Designing a nanobody against a Caballeronia hydrogenase maturation factor

The target is a hydrogenase maturation factor from Caballeronia, possibly one domain of the full protein. The site under study brings together a loop and a nearby helix. All structures and outcomes here are computed predictions, and none is a laboratory measurement.

Target sequence: MKRTYAYRGFSIVVETDAAIESSRKTTVGSTDGYFAIVQIATLEGEPITSPVRLTAFGERPFATEADTLMAGHSAGQRIIEDVLNADRDGQSDARK

Starting nanobody: QVQLVESGGGLVQPGGSLRLSCVASGFTSDYIVTNWFRQAPGKEREFVAGVPRSSGSTYYADSVKGRFTVSRDDAKNTVYLQMNSLKPEDTGVYYCKRLLRKDGASLWGQGTQVTVSS

Predicted structure:
Amino acid sequence: MKRTYAYRGFSIVVETDAAIESSRKTTVGSTDGYFAIVQIATLEGEPITSPVRLTAFGERPFATEADTLMAGHSAGQRIIEDVLNADRDGQSDARK
Amino acid sequence: QVQLVESGGGLVQPGGSLRLSCVASGFTSDYIVTNWFRQAPGKEREFVAGVPRSSGSTYYADSVKGRFTVSRDDAKNTVYLQMNSLKPEDTGVYYCKRLLRKDGASLWGQGTQVTVSS
Repeated sequence: MKRTYAYRGFSIVVETDAAIESSRKTTVGSTDGYFAIVQIATLEGEPITSPVRLTAFGERPFATEADTLMAGHSAGQRIIEDVLNADRDGQSDARK
Repeated sequence: QVQLVESGGGLVQPGGSLRLSCVASGFTSDYIVTNWFRQAPGKEREFVAGVPRSSGSTYYADSVKGRFTVSRDDAKNTVYLQMNSLKPEDTGVYYCKRLLRKDGASLWGQGTQVTVSS
């Protein structure tokens, strides 16, 4: 499944990639969850990042496509924030 | 006053190689990515490959993946496109483009002709 979300002048493209347990030879069509493939593009579809594969905690797949899309959407927003806020200091740091 | 200039295009036989350069002269503007595009005769301009300013994680159109490589030399303010195993369908005018961070504007070079013909 693939979904596109608009965020701050960019597109977040999230594709779900089914995780299939290769050792389960007797079960046809079984899915052990999903990974998200997230890529940022302009609103016109020009890529501005490489695709990033996302997992749930512990490098496990997400349980459902809905969870996968939500995680990809949230991660995409964070990637865009980093692109838009890529200054050398980041947050103010007064420890020095 | 500030511009991108592509070079390195030419005529090459199928299976050959070319290296394109995109030099930014006098550039002080903050940018997000440098992307390569190409336009074949009678077709729309299409994305080829790119590299973000913030990382070296290059990305490619499926039609060139494995054959083309983008690299960046920050000291020379230059991005390269190494094109190997060239095919007639790679023929076109190649443009580099920068997407500017502040206002989202696109800055285009003038283009360099690549012709792959036997």

Numbering is sequential along each chain, with no antibody scheme. At the start, the binder's N35, F37 and K97 meet target E46, while V33, F47 and Y59 lie along the loop from P47 to S50. Binder I32 and R101 reach the helix at V83. Each trial makes replacements in the parent, the best design so far.

Trial 1. What are T to S at position 34, P to V at position 52 and G to L at position 104 likely to do to binding?

Result: Likely enhance it greatly. In CDR3, G104 had no steady contact, whereas leucine packs against target G9 and F10. In CDR2, proline only grazed target I48, whereas valine rests on D82 and V83. Position 34 makes no lasting contact either way. The pose shifts: binder V33 gains V83, Y59 leaves P47, and N35 trades its hydrogen bonds to E46 and the P47 backbone for packing and a backbone hydrogen bond at I48. Added hydrophobic contact plausibly helps, though no replacement is isolated. This variant becomes the parent.

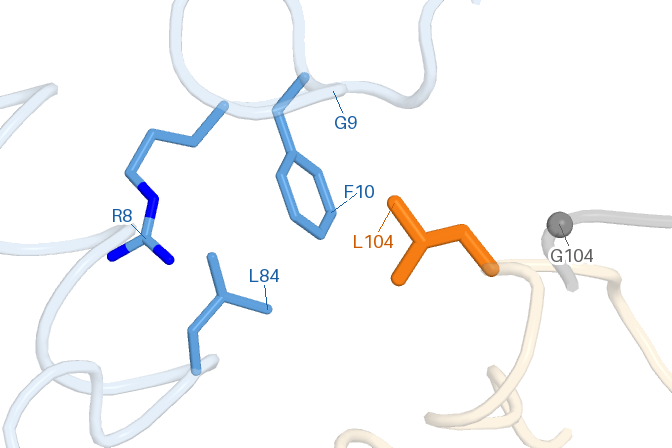
G to L at position 104 near target R8, G9, F10 and L84, with the old side chain gray, the new one orange and target residues blue. Throughout, dashed lines are the polar contacts of just the one model drawn; the description keeps to bonds found in a majority of the models.

Trial 2. Is the variant with S to D at position 54 and S to A at position 106 worth pursuing for binding?

Result: No, it is predicted to bind far worse. The parent's S54 hydrogen-bonds to the backbone of target D82, and S106 to E46. The variant has no reliable placement on the target. Aspartate may be repelled by D82, and alanine lacks the hydroxyl for E46. The parent stays.

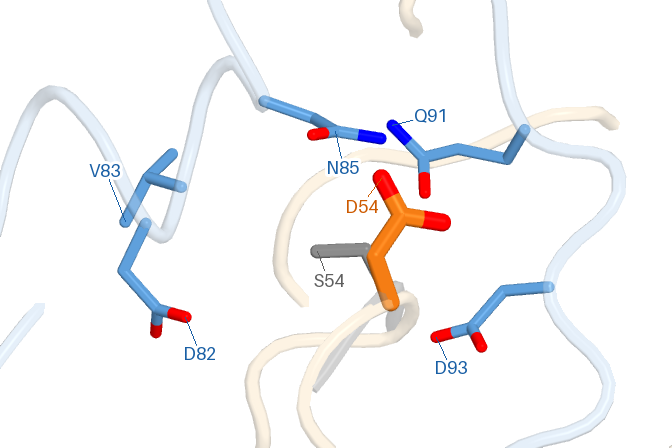
S to D at position 54, overlaid on the parent's pose near target D82, V83 and N85.

Trial 3. What is the binding outcome of V to I at position 33 and S to R at position 57?

Result: A predicted improvement. In CDR1, isoleucine keeps valine's contacts with target I48 and V83, and its extra carbon may fill the space better. In CDR2, serine's hydrogen bond to target D82 becomes a salt bridge from arginine, whose charge complements the acid. Either change could be responsible, and both pass into the new parent.

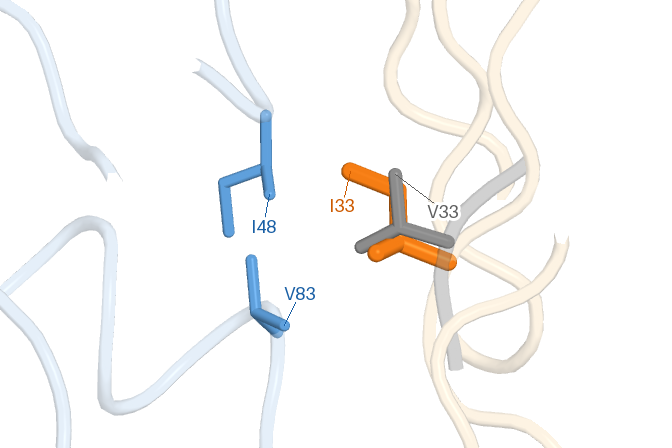
V to I at position 33, beside target I48 and V83.

Trial 4. Does the variant with I to S at position 33 and Y to Q at position 59 bind more tightly than the parent?

Result: No, far less tightly in the prediction, which finds no convincing pose. The parent's I33 spans target I48 and V83, and Y59 in CDR2 lies against target T49 and V52. Small, polar serine and flexible glutamine probably cover these surfaces poorly. Neither is kept.

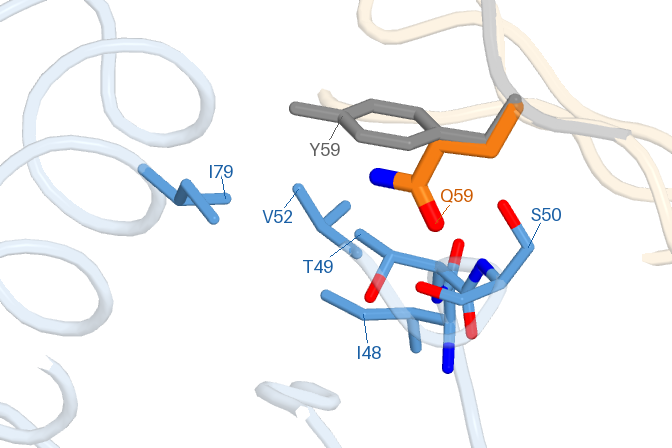
Y to Q at position 59, overlaid on the parent's pose near target T49, S50 and V52.

Trial 5. True or false: with I to F at position 32 and R to T at position 101, the binder no longer binds as well as the parent.

Result: True, it is expected to bind less well. Phenylalanine in CDR1 keeps isoleucine's contact with target V83 and adds L84. In CDR3, however, threonine loses arginine's hydrogen bond to the L84 backbone, and binder L99 comes away from I48. The added packing apparently fails to offset these losses, so the parent stands.

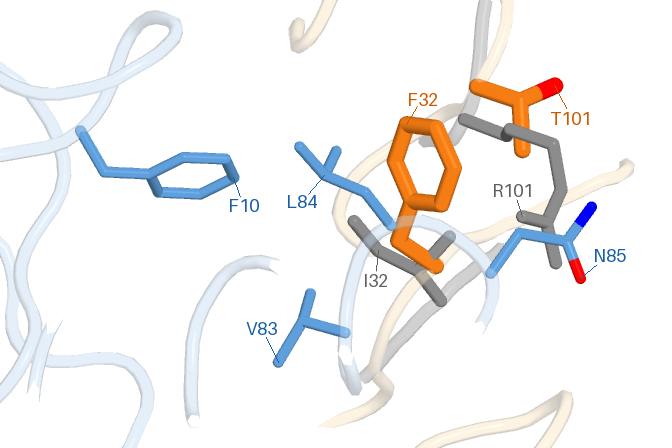
I to F at position 32 and R to T at position 101, near target V83, L84 and N85.

Trial 6. What are N to D at position 35, Y to F at position 59 and K to P at position 97 likely to do to binding?

Result: Likely diminish it sharply, with no dependable pose. In the parent, N35 hydrogen-bonds to the target's I48 backbone, Y59 touches T49 and V52, and K97 forms a salt bridge with E46. Aspartate lacks asparagine's donor group, phenylalanine drops a hydroxyl, and proline removes the charge and may distort the base of CDR3. Their effects cannot be separated, and none is kept.

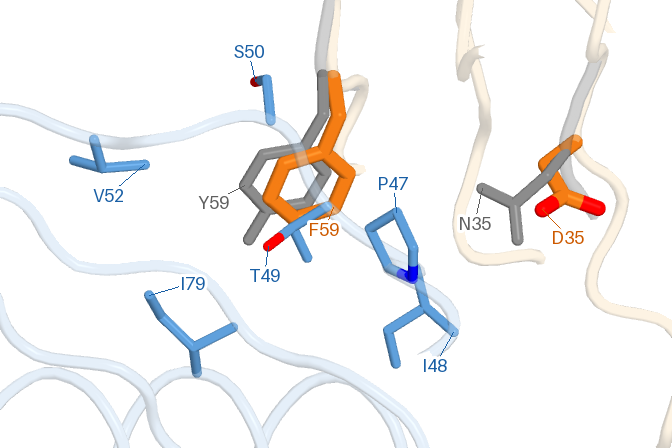
Y to F at position 59 and N to D at position 35, overlaid on the parent's pose along target P47 to S50.

Trial 7. Is the variant with N to Q at position 35 and S to T at position 106 worth pursuing for binding?

Result: No, its predicted binding is much worse, and its placement is uncertain. Both replacements keep the polar group but add a carbon. The hydrogen bonds from N35 to the target's I48 backbone and from S106 to E46 may need a close geometric fit. The parent is retained.

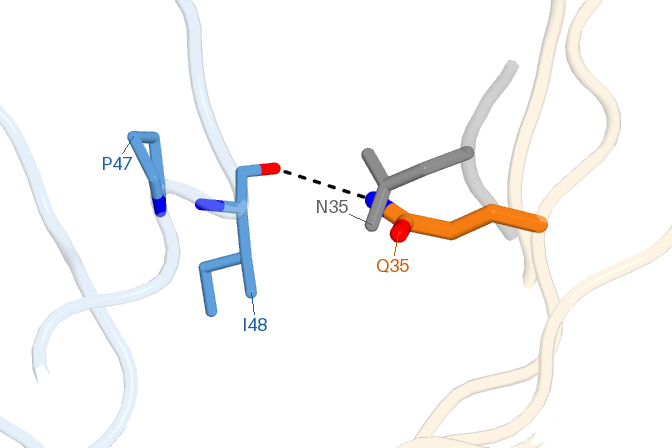
N to Q at position 35, beside target P47 and I48.

Trial 8. What is the binding outcome of I to L at position 33, V to L at position 52 and L to V at position 104?

Result: A large predicted reduction, without a credible pose. The parent's I33 packs on target I48 and V83, its V52 on D82 and V83, and its L104 on G9 and F10. All three positions stay hydrophobic, which suggests that length and branching matter too. The parent stays.

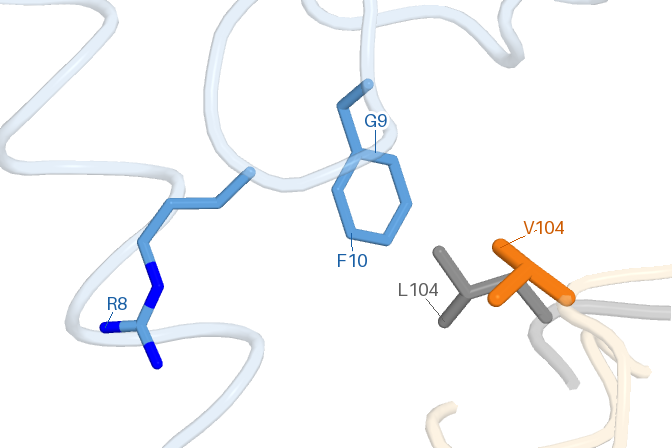
L to V at position 104, near target R8, G9 and F10.

Trial 9. Does the variant with I to F at position 33, S to N at position 55 and L to V at position 104 bind more tightly than the parent?

Result: No, it is modelled as binding far less tightly and finds no settled position. Phenylalanine may crowd target I48 and V83, asparagine may disturb the hydrogen bond from S55 in CDR2 to target D82, and valine may fall short of F10. All are dropped.

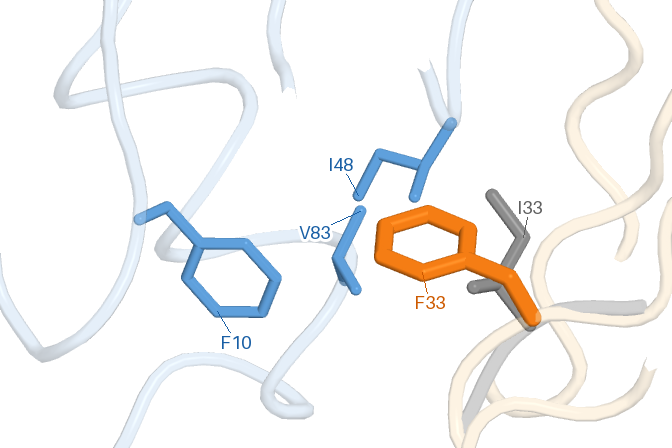
I to F at position 33, overlaid on the parent's pose near target F10, I48 and V83.

Trial 10. True or false: with S to L at position 54 and S to D at position 55, the binder no longer binds as well as the parent.

Result: True, predicted binding falls steeply, leaving no trustworthy pose. In this parent, S54 rests against target N85 and S55 hydrogen-bonds to D82. Leucine may be too bulky here, while aspartate would set one negative charge against another. The serines remain.

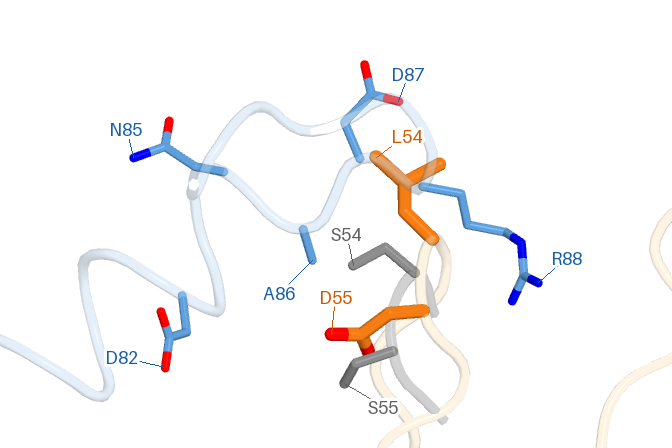
S to L at position 54 and S to D at position 55, near target D82, N85 and A86.

Trial 11. What are R to S at position 57 and L to G at position 104 likely to do to binding?

Result: Likely diminish it greatly, with no clear pose. These reversions remove the side chains that pair with target D82 and cover G9 and F10. The trial 1 design did well with S57, so losing leucine is the stronger suspect, though it is not tested alone. The parent stands.

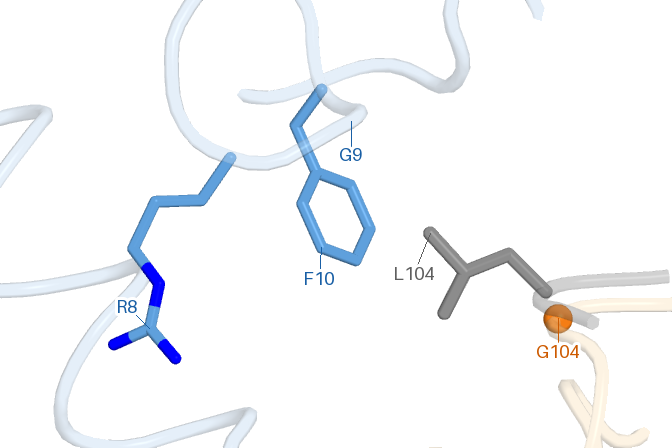
L to G at position 104, overlaid on the parent's pose near target R8, G9 and F10.

Trial 12. Is the variant with N to E at position 35, S to R at position 54 and Y to D at position 59 worth pursuing for binding?

Result: No, it is expected to bind far worse and cannot be placed reliably. Acids replace the binder's hydrogen-bond donor to the I48 backbone and its ring against target T49 and V52, probably a poor match for uncharged surfaces. Arginine may not fit where serine meets N85. None carries forward.

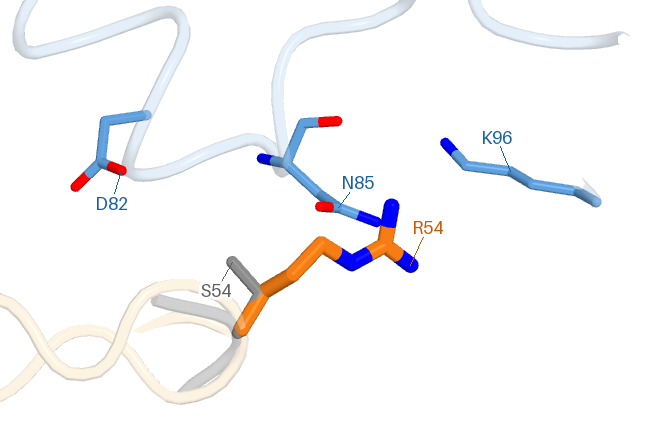
S to R at position 54, overlaid on the parent's pose near target D82, N85 and K96.

Trial 13. What is the binding outcome of I to M at position 33, Y to Q at position 59 and K to H at position 97?

Result: A steep computed reduction, with the pose unresolved. Methionine lacks the branched shape that meets target I48 and V83, and glutamine lacks the ring that meets T49 and V52. Histidine, shorter than lysine and mostly neutral, is unlikely to preserve the salt bridge to E46. The parent stays.

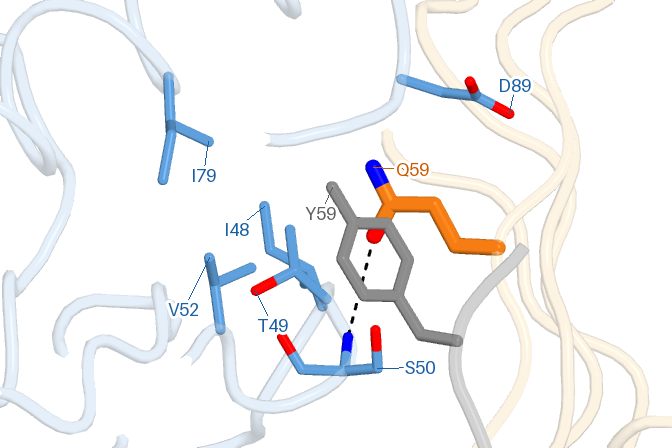
Y to Q at position 59, near target T49, S50 and V52.

Trial 14. Does the variant with S to M at position 55 and L to M at position 99 bind more tightly than the parent?

Result: No, less tightly, as predicted. M55 only brushes target D82, where serine made a hydrogen bond. In CDR3, M99 keeps leucine's contact with F10 but loses I48. Elsewhere, binder R45 gains a salt bridge to E46 and S54 touches A86, while binder F37, V52 and S106 lose contacts with P47, D82 and E46, respectively. The losses seem to outweigh the gains, and the parent remains.

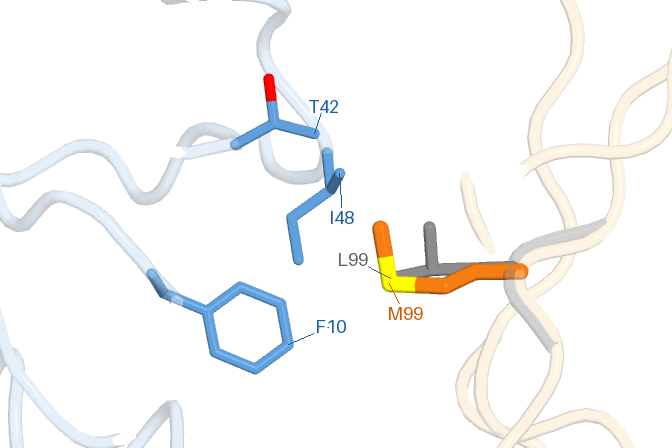
L to M at position 99 near target F10, T42 and I48, with the parent overlaid on the variant's pose.

Trial 15. True or false: with V to N at position 52, R to N at position 57 and K to R at position 102, the binder no longer binds as well as the parent.

Result: True, it is predicted to bind much less well, with no firm placement. Asparagines replace the valine against target D82 and V83 and the arginine paired with D82, probably weakening the hold on the helix. Binder K102 has no stable contact, so the contacts say little about its replacement. None is kept.

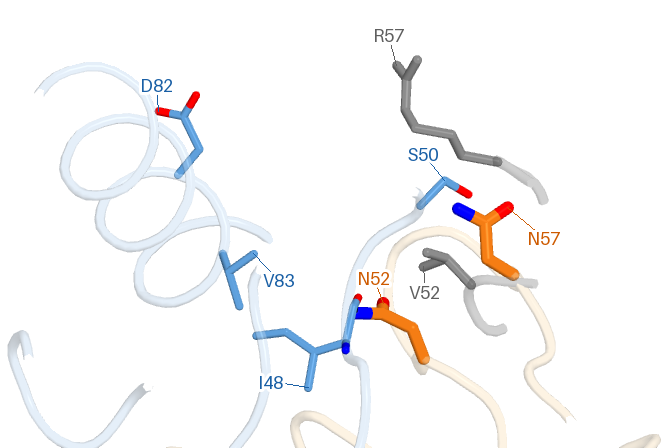
V to N at position 52 and R to N at position 57, near target D82 and V83.

Trial 16. What are V to Y at position 52, Y to L at position 59 and K to L at position 97 likely to do to binding?

Result: Likely diminish it severely, leaving the pose in doubt. Tyrosine may overfill the space beside target D82 and V83. Leucine offers neither a flat ring for target T49 and V52 nor a charge for E46. The parent stays.

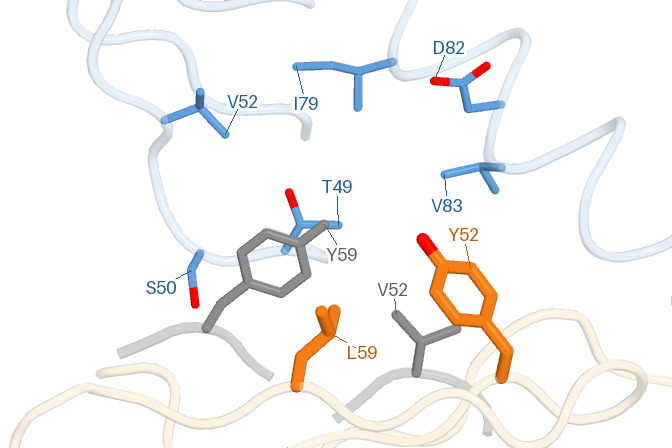
V to Y at position 52 and Y to L at position 59, near target T49, V52, D82 and V83.

The best design is the one from trial 3, carrying I33, S34, V52, R57 and L104. Its interface is modelled with confidence, and its predicted binding is far better than the starting nanobody's.

Final sequence: QVQLVESGGGLVQPGGSLRLSCVASGFTSDYIISNWFRQAPGKEREFVAGVVRSSGRTYYADSVKGRFTVSRDDAKNTVYLQMNSLKPEDTGVYYCKRLLRKDLASLWGQGTQVTVSS

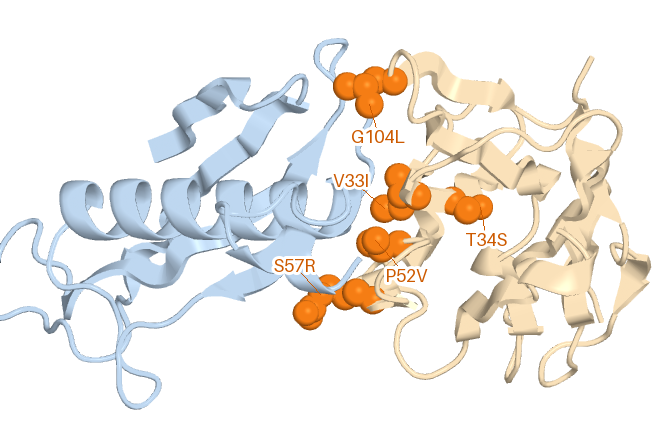
The final complex, with the target pale blue, the binder pale orange and side chains that differ from the start as orange spheres.

For this target, the predictions favor closely fitted hydrophobic side chains over I48, V83 and F10: compact, branched ones at binder positions 33 and 52, and leucines at 99 and 104. They favor complementing the target's acids with a positive charge and a small hydroxyl each: binder R57 and S55 for D82, and K97 and S106 for E46. Binder N35 and R101 supply hydrogen bonds to the target backbone, while F37, F47 and Y59 lay aromatic rings along the stretch from target E46 to V52.

The predictions disfavor acids at binder positions 35, 54, 55 and 59, extra bulk at 52 and 54, shortening at 104, and losing the charge at 97. Because every trial combines replacements, these preferences are inferences, but even conservative swaps appear risky on this surface.